A site built from small nonpolar side chains, exposed backbone, aromatic rings and scattered charges poses a problem of fit: a binder must cover the greasy parts without stranding the polar ones away from water. Such a site, on the bacterial NADP-dependent 3-hydroxy acid dehydrogenase YdfG, was the target for a ranked series of variants of a 71-residue minibinder.

Target sequence: MASRQTTHWLITGVSSGFGRILAQAALARGDSVVGTLRRTSQISEFEALAPGRAHGVQLDVTDAECIDPAVTKSIAALGHIDILVNNAGYGLFGAIEEATAQELQQVMDTNFTGPLRLIQAVLPHMRARKQGHIINFSSLAGMIGMPGVGLYCSAKFALEGMSESLAKELAPFGIEVTLIEPGGFRTNFASSSLAIVANPIAAYDATPAGQTRKHISGYAGHEPGDPVKGMQAILDMLDAPKAPLRLVLGADAVAAIRGKLGQVRAEIDSWESTSVATAFA

Starting binder: MKTLKEVLRSKNPYEVFMFFFQMHDKAKEKGHDPDEFSKAFNKVYFIYSQEIDNLDDEKIKEMEEILEEFK

Structure prediction before any mutation:
């Protein structure tokens, strides 16, 4: 009986949450994982999960000069990379007007630009092998703008657009791209992976944006999604004959995204005659 | 507090999120087990995700009945 071939992963942000749980699930099935951690002090704990198969690399994805060295280290430790998982990220909560330039830059750099740079650094390796899979953790917020989380949505929307184009570019090389679109899951996202704007504007306090930033930390521990089941769904997807471009996780996310797509379709239908009447005669 | 029917018919993810958060708080105040409440929410989310485009009063009543013990 043929054994399952070992998979070699590079996963960003494995100190907690989805990244830790996915790394543990991959290691439990015999795979090898390089996990990135923001602090070198976190490396030994990660490597202890599976000595010889779990490797820690210090990386802040916003440090552009550190991206190529981290990928080089990962290839050296693994021999090759089969799967890149862009999971490192955080939420920024506040009205769009309330964010400072630094808060804007940080959320875009962490949630969009960092993943982009990692993809660029890994692709020569994957193209030379004519195989690979890029998994980008997005969110229902990558499909839907919501009040009080608009800059986080912006970063995830950018990731969605980039990934959709990238999937079409990479298909000729046998490299797949999948966006993970979770809803609310019980991780540290609504706690330690949460930032709230430092300079709230009082005019927003009673608005939906202000209520979101006021109450989001109280959501921690009440999310409907089980992150263990969520990461198992990713493993199940990888074992399927064909991976989708988008894997939605959670009934809340499915409902929200379906509602958004229906609203967009209804708006197009409502204005169709105006829209199509713009052509030259 | 908006009714479940109003929230579900809005198809607004923010409204659905706030409703379930508020109801979770009320159920906790009444002494319900948070895990049992989360299981009930998951059943409601499951039905809603399948029926959002074809939501009728019978399906809304089904979801209301699932949450009835937590009122």
């Amino acid at each position: 009986m043929a054994s399952r071939q070992t998979t070699h992963w590079l996963i960003t942000g494995v100190s907690s949450g989805f990244g830790r749980i996915l790394a543990q699930a991959a290691l439990a099935r015999g795979d090898s994982v390089v996990g990135t951690l923001r602090r070198t002090s976190q490396i030994s704990e990660f490597e202890a999960l599976a000595p010889g198969r779990a490797h820690g690399v210090q990386l802040d994805v916003t440090d552009a000069e550190c991206i190529d060295p981290a990928v080089t280290k990962s290839i050296a430790a693994l021999g090759h990379i089969d799967i890149l998982v862009n999971n490192a990220g955080y939420g920024l909560f506040g009205a769009i007007e309330e964010a400072t330039a630094q808060e804007l830059q940080q959320v875009m750099d962490t949630n969009f630009t960092g993943p982009l740079r990692l993809i660029q650094a890994v692709l020569p390796h994957m193209r030379a092998r004519k195989q690979g899979h890029i998994i980008n953790f997005s969110s229902l917020a990558g499909m839907i703008g919501m009040p009080g989380v608009g800059l986080y949505c912006s970063a995830k929307f950018a990731l969605e657009g980039m990934s959709e184009s990238l999937a079409k570019e990479l298909a000729p090389f046998g490299i797949e791209v999948t966006l993970i679109e979770p809803g609310g899951f019980r991780t540290n996202f609504a706690s330690s992976s949460l930032a709230i704007v430092a300079n709230p504007i009082a005019a927003y306090d009673a608005t939906p944006a202000g209520q979101t930033r006021k109450h989001i930390s109280g959501y921690a521990g009440h999310e409907p999604g089980d992150p263990v089941k969520g990461m198992q769904a990713i493993l199940d997807m990888l074992d399927a004959p064909k991976a989708p471009l988008r894997l939605v996780l959670g009934a809340d996310a499915v409902a929200a995204i379906r509602g958004k797509l229906g609203q967009v379709r209804a708006e197009i239908d409502s204005w169709e005659s105006t829209s199509v009447a713009t052509a030259f005669a | 507090m908006k009714t479940l029917k109003e929230v579900l018919r809005s198809k607004n993810p923010y409204e659905v999120f706030m409703f379930f958060f508020q109801m979770h708080d009320k159920a906790k105040e009444k002494g319900h087990d948070p895990d049992e409440f989360s299981k009930a929410f998951n059943k409601v989310y499951f039905i809603y995700s399948q029926e959002i485009d074809n939501l009728d009063d019978e399906k809304i009543k089904e979801m209301e009945e699932i949450l009835e013990e937590f009122k």

All structures and outcomes were computed, and none was confirmed by experiment. The starting binder, which had no reliably predicted position on the target, served as the first running best.

The first step put tryptophan in place of the binder's Ser49, and predicted binding dropped. Neither version was placed reliably, so no contact could explain this result in helix 3.

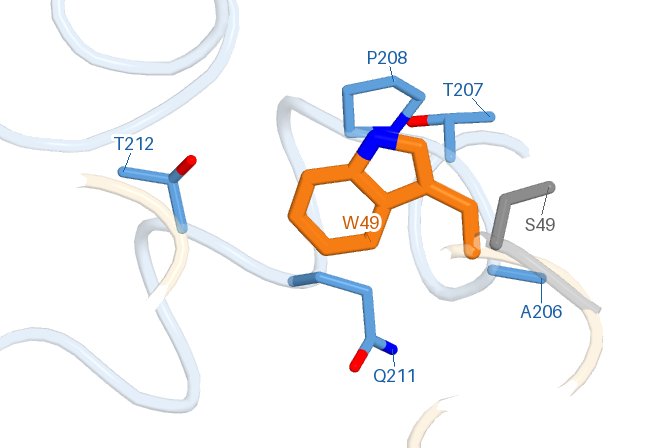
Tryptophan in place of Ser49 near target Pro208, Gln211 and Thr212, with the old binder laid onto the new pose (old side chain gray, new orange, target blue). Each close-up shows one of several predicted models, with close polar atoms joined by dashes; the description keeps to bonds found in a majority of the models.

With histidine in place of Phe21, the computed result was a loss relative to the running best. The change made a ring on helix 2 more polar, but the binder's placement, and hence the cause, remained uncertain.

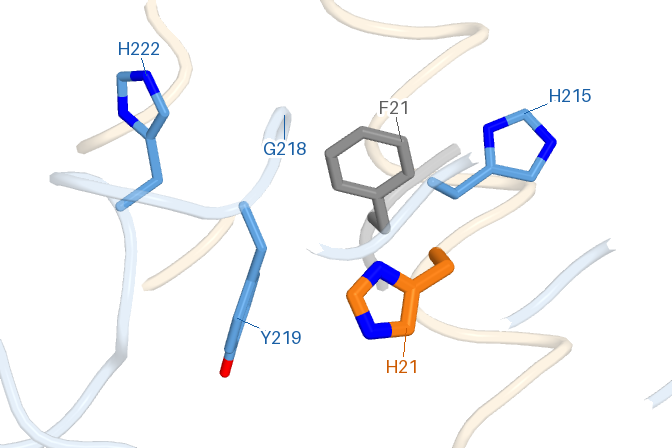
Histidine in place of Phe21, with target His215, Gly218, Tyr219 and His222.

Phenylalanine in place of Asn42 was predicted to make a looser binder. A small amide on helix 3 became a bulky ring, again with no dependable contacts to interpret.

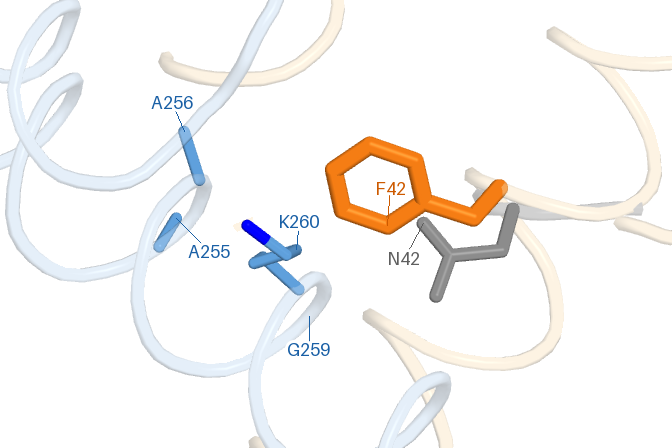
Phenylalanine in place of Asn42 near target Ala255 and Lys260, with the old binder laid onto the new pose.

Modelled binding with tryptophan in place of Ser38 worsened. This helix 3 variant also lacked a settled position, and the starting binder remained the running best.

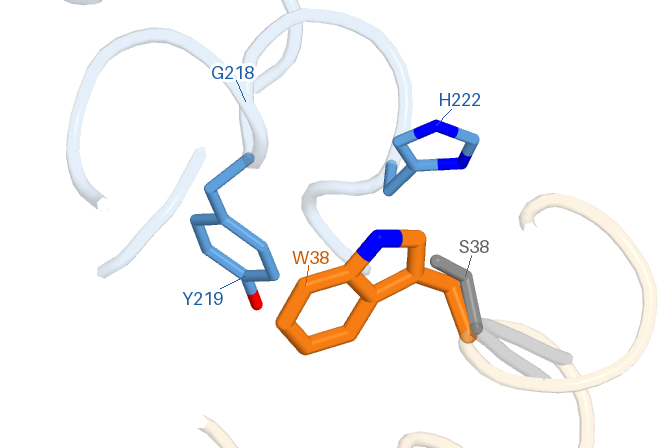
Tryptophan in place of Ser38, with target Gly218, Tyr219 and His222.

The variant with alanine in place of Ser49 was expected to bind more strongly and became the running best. The binder now had a well-defined position, with Ala49 against target Ala251, Val254 and Ala255 and its backbone hydrogen-bonded to target Arg258. A methyl group plausibly suited this close nonpolar surface, and alanine also favors a helix more than serine does.

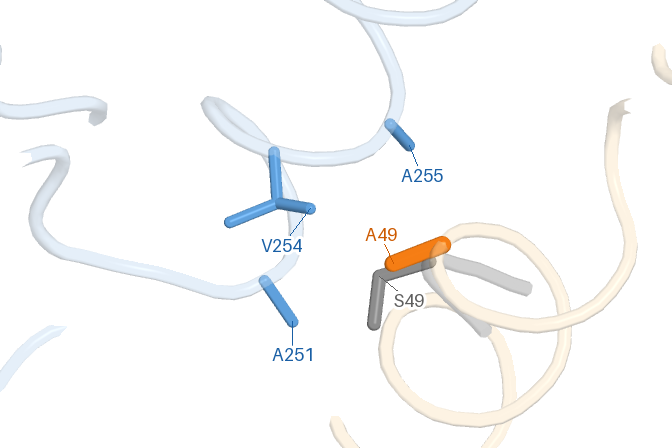
Alanine in place of Ser49, with target Ala251, Val254 and Ala255.

The next step evaluated histidine in place of Met18, serine in place of Phe20, asparagine in place of Asp35 and leucine in place of Ala49. Predicted binding was far weaker, and the placement became uncertain. Previously, Met18 had grazed target Gln211 and His215, Phe20 had rested on target Tyr219 and His222, and Asp35 had formed a salt bridge with target Arg186. Lost packing, lost charge or crowding by leucine could each have contributed.

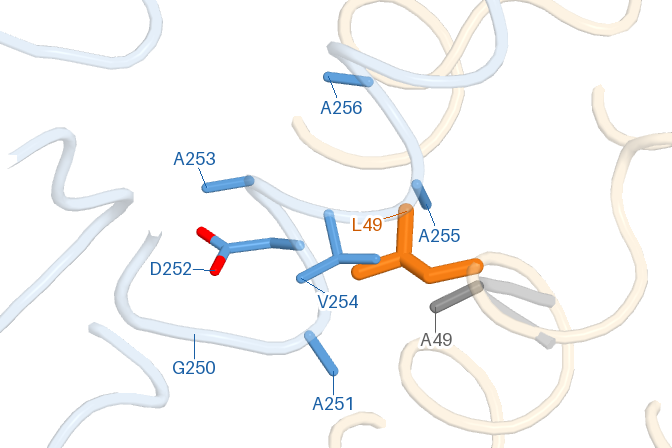
Leucine in place of Ala49 near target Ala251, Val254 and Ala255, laid onto the earlier design's pose.

Phenylalanine in place of Asn42 was tried again, now alongside Ala49, and modelled binding dropped sharply. Asn42 had lain against target Pro224 and hydrogen-bonded to its backbone, whereas the variant could not be placed reliably. The ring may have been too bulky or too nonpolar for this target loop.

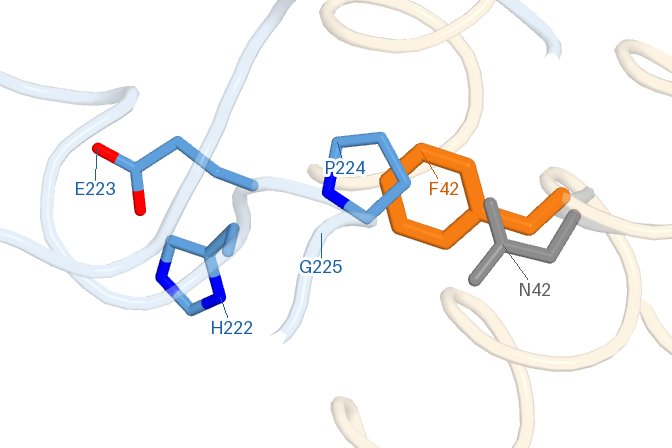
Phenylalanine in place of Asn42 near target His222 and Pro224, laid onto the earlier design's pose.

For isoleucine in place of Phe17, phenylalanine in place of His24, serine in place of Ala49 and lysine in place of Gln50, the computed result was near parity, and none was kept. On helix 2, position 17 traded packing against target Ile216 and Tyr219 for glancing contacts, while position 24 lost a hydrogen bond to target His222 but spread over Gly218 and Tyr219. Ser49 retained alanine's contacts except target Ala251, and position 50 still brushed target Arg258. Gains and losses may have cancelled.

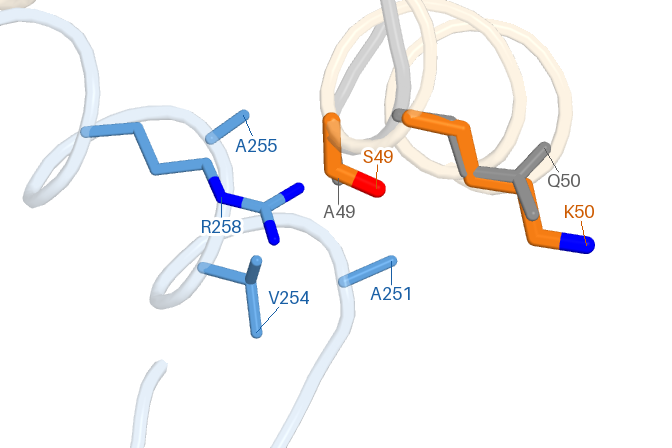
Serine in place of Ala49 and lysine in place of Gln50, with target Val254, Ala255 and Arg258.

Asparagine in place of Tyr48 was predicted to make a far looser binder. The tyrosine, on helix 3, had covered target Ala255, and without it the binder had no dependable placement. A short polar amide probably could not replace the ring's broad surface.

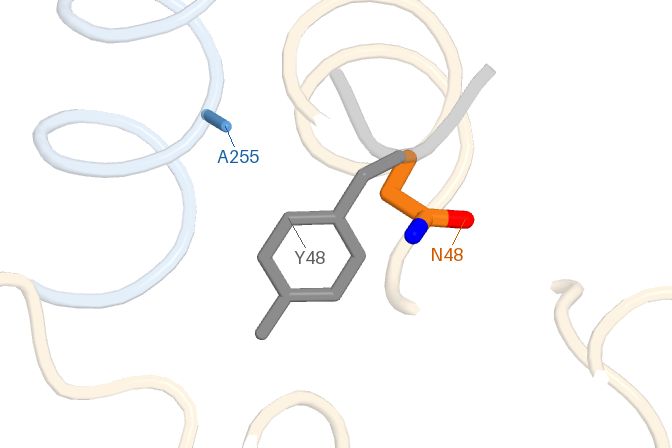
Asparagine in place of Tyr48 near target Ala255, laid onto the earlier design's pose.

Modelled binding with aspartate in place of Asn12 improved greatly, and the change was carried forward. This binder loop residue had only skimmed target Gln263, and aspartate made no lasting target contact, so contacts did not explain the gain. A negative charge just before helix 2 may have stabilized that helix's amino end.

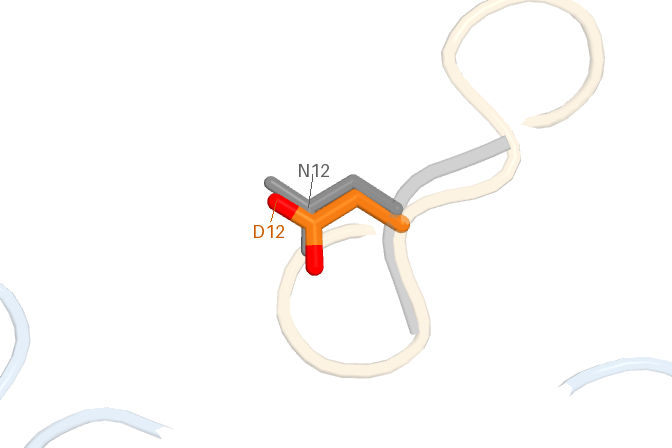
Aspartate in place of Asn12, with no target residue close enough to draw.

The variant with isoleucine in place of Asn42 was expected to bind far less strongly, and its position was uncertain. In the running best, Asn42 still lay against target Pro224, though without the earlier hydrogen bond. Taken with phenylalanine, this suggested that compactness or polarity mattered more than that particular bond.

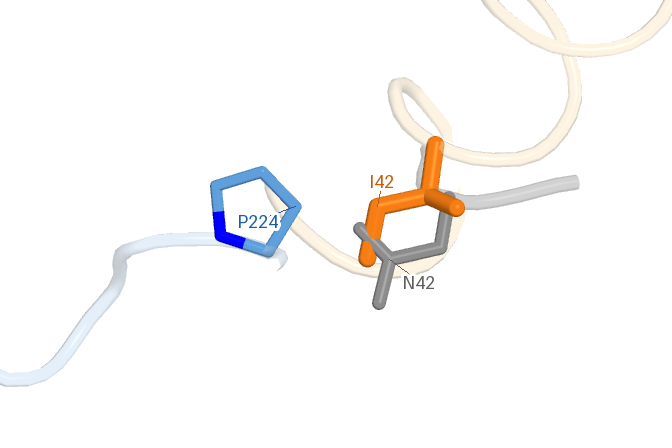
Isoleucine in place of Asn42, with target Pro224.

Methionine in place of Ile52 was evaluated next, and predicted binding was weaker than for the running best. Both side chains reached from helix 3 to target Ala255 and Arg258, so these contacts gave no clear explanation. The more flexible methionine may have cost more to hold still.

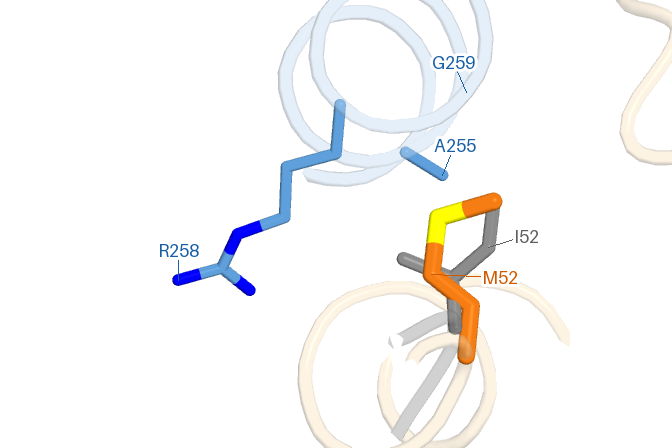
Methionine in place of Ile52, with target Ala255, Arg258 and Gly259.

Lysine in place of Gln50 was tried with threonine in place of Asp56; modelled binding rose, and both were kept. Position 50 on helix 3 still only grazed target Arg258, and loop position 56 had no persistent target contact before or after. Elsewhere, binder Met18 settled against target Gln211 and His215. The benefit seemed indirect and could not be assigned to either change.

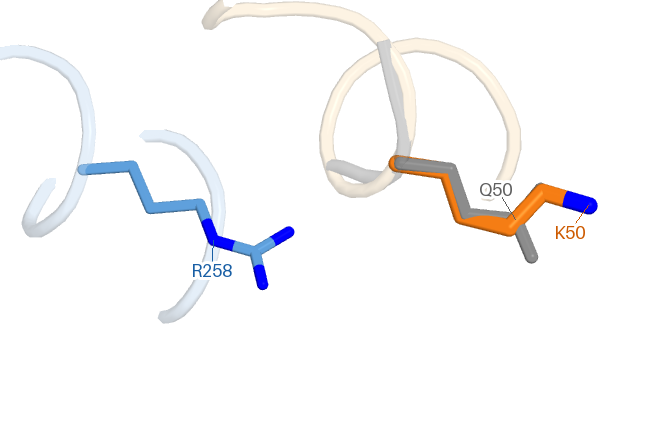
Lysine in place of Gln50, with target Arg258.

With methionine in place of Phe17 and glutamate in place of Phe41, the computed result was rough parity, and the running best stood. Position 17 moved from target Tyr219 to Met146. On helix 3, Glu41 hydrogen-bonded to target Tyr219, where Phe41 had made no lasting contact. Binder Pro13 and Phe20 lost their packing on Met146 and Tyr219 respectively, perhaps offsetting the gains.

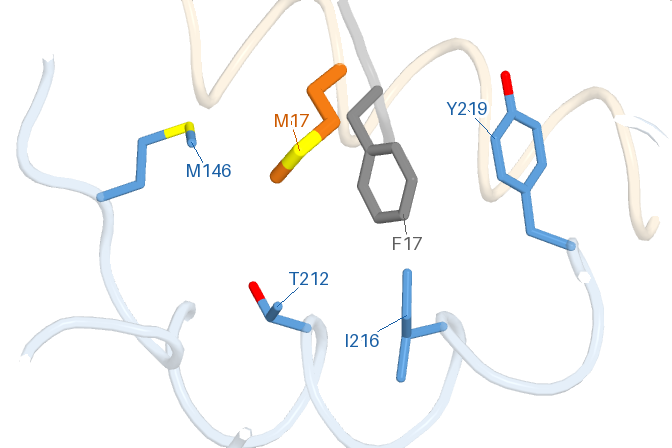
Methionine in place of Phe17, with target Met146, Ile216 and Tyr219.

Leucine in place of Phe21, together with arginine in place of Ile52, was predicted to make a much looser binder. Leu21 kept target His215 and Tyr219 but lost Gly218. Arg52 lost target Ala255 and brought a positive charge beside target Arg258. Repulsion and reduced packing were both plausible causes.

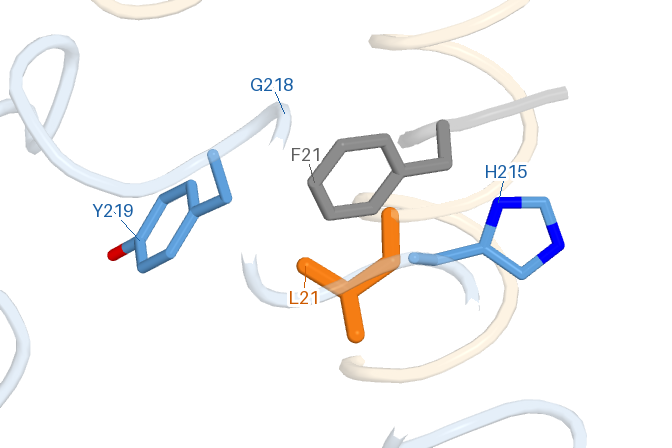
Leucine in place of Phe21, with target His215, Gly218 and Tyr219.

With methionine in place of Phe17, phenylalanine in place of His24, glutamate in place of Phe46 and lysine in place of Glu69, modelled binding improved, and all were kept. Met17 left target Tyr219 for the nonpolar Leu140 and Met146, while Phe24 added target Gly218 and Tyr219 to its contact with His222. Glu46, on helix 3, packed against target Ala251, which Phe46 had merely brushed; position 69, on helix 4, stayed out of steady contact. Phe24 may have covered the tyrosine that position 17 vacated, although no change was tested alone.

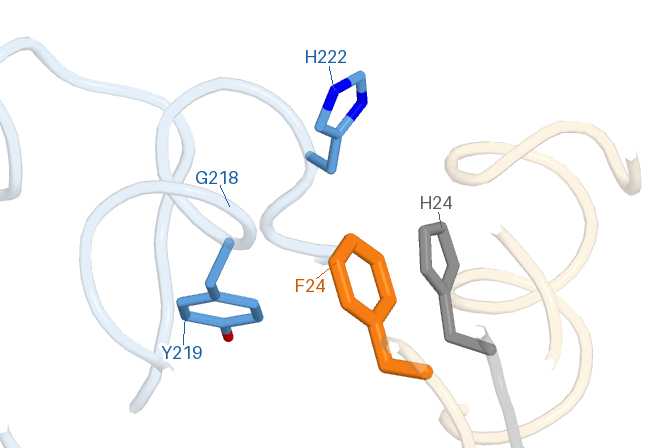
Phenylalanine in place of His24, with target Gly218, Tyr219 and His222.

This variant was the best overall, with far better predicted binding than the start. It carried Asp12, Met17, Phe24, Glu46, Ala49, Lys50, Thr56 and Lys69.

Final binder: MKTLKEVLRSKDPYEVMMFFFQMFDKAKEKGHDPDEFSKAFNKVYEIYAKEIDNLTDEKIKEMEEILEKFK

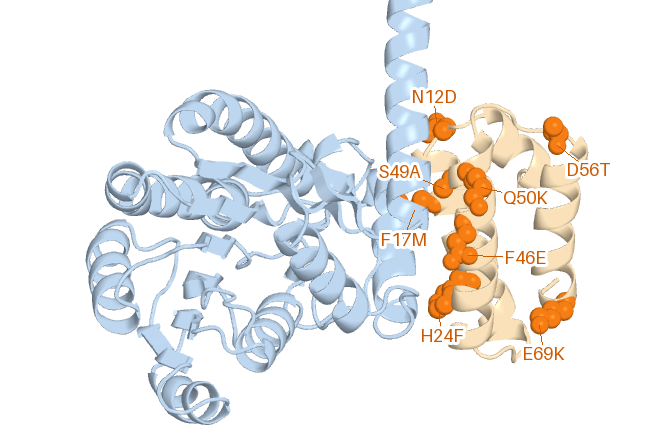
The final complex, target pale blue and binder pale orange, with side chains that differ from the start as orange spheres.

The predictions favored a binder that met this target with two helices. Helix 2 offered aromatic rings at positions 20, 21 and 24 around target Tyr219, and nonpolar Pro13, Tyr14 and Met17 toward the target stretch from Leu140 to Pro147. Helix 3 offered polar groups at one end, with Asp35 paired to target Arg186, Ser38 bonded to the backbone of target His222, and compact Asn42 beside target Pro224. At its other end, a small residue at 49, preferably alanine, sat with Tyr48 and Ile52 against the target helix bearing Ala255 and Arg258. Aspartate was strongly favored at binder position 12 despite making no steady contact.

The predictions disfavored large hydrophobic residues at binder position 42, tryptophan at 38 or 49, histidine at 21, asparagine at 48 and methionine at 52. A positive charge at 52, beside target Arg258, also looked worth avoiding, although it was tested only alongside another change.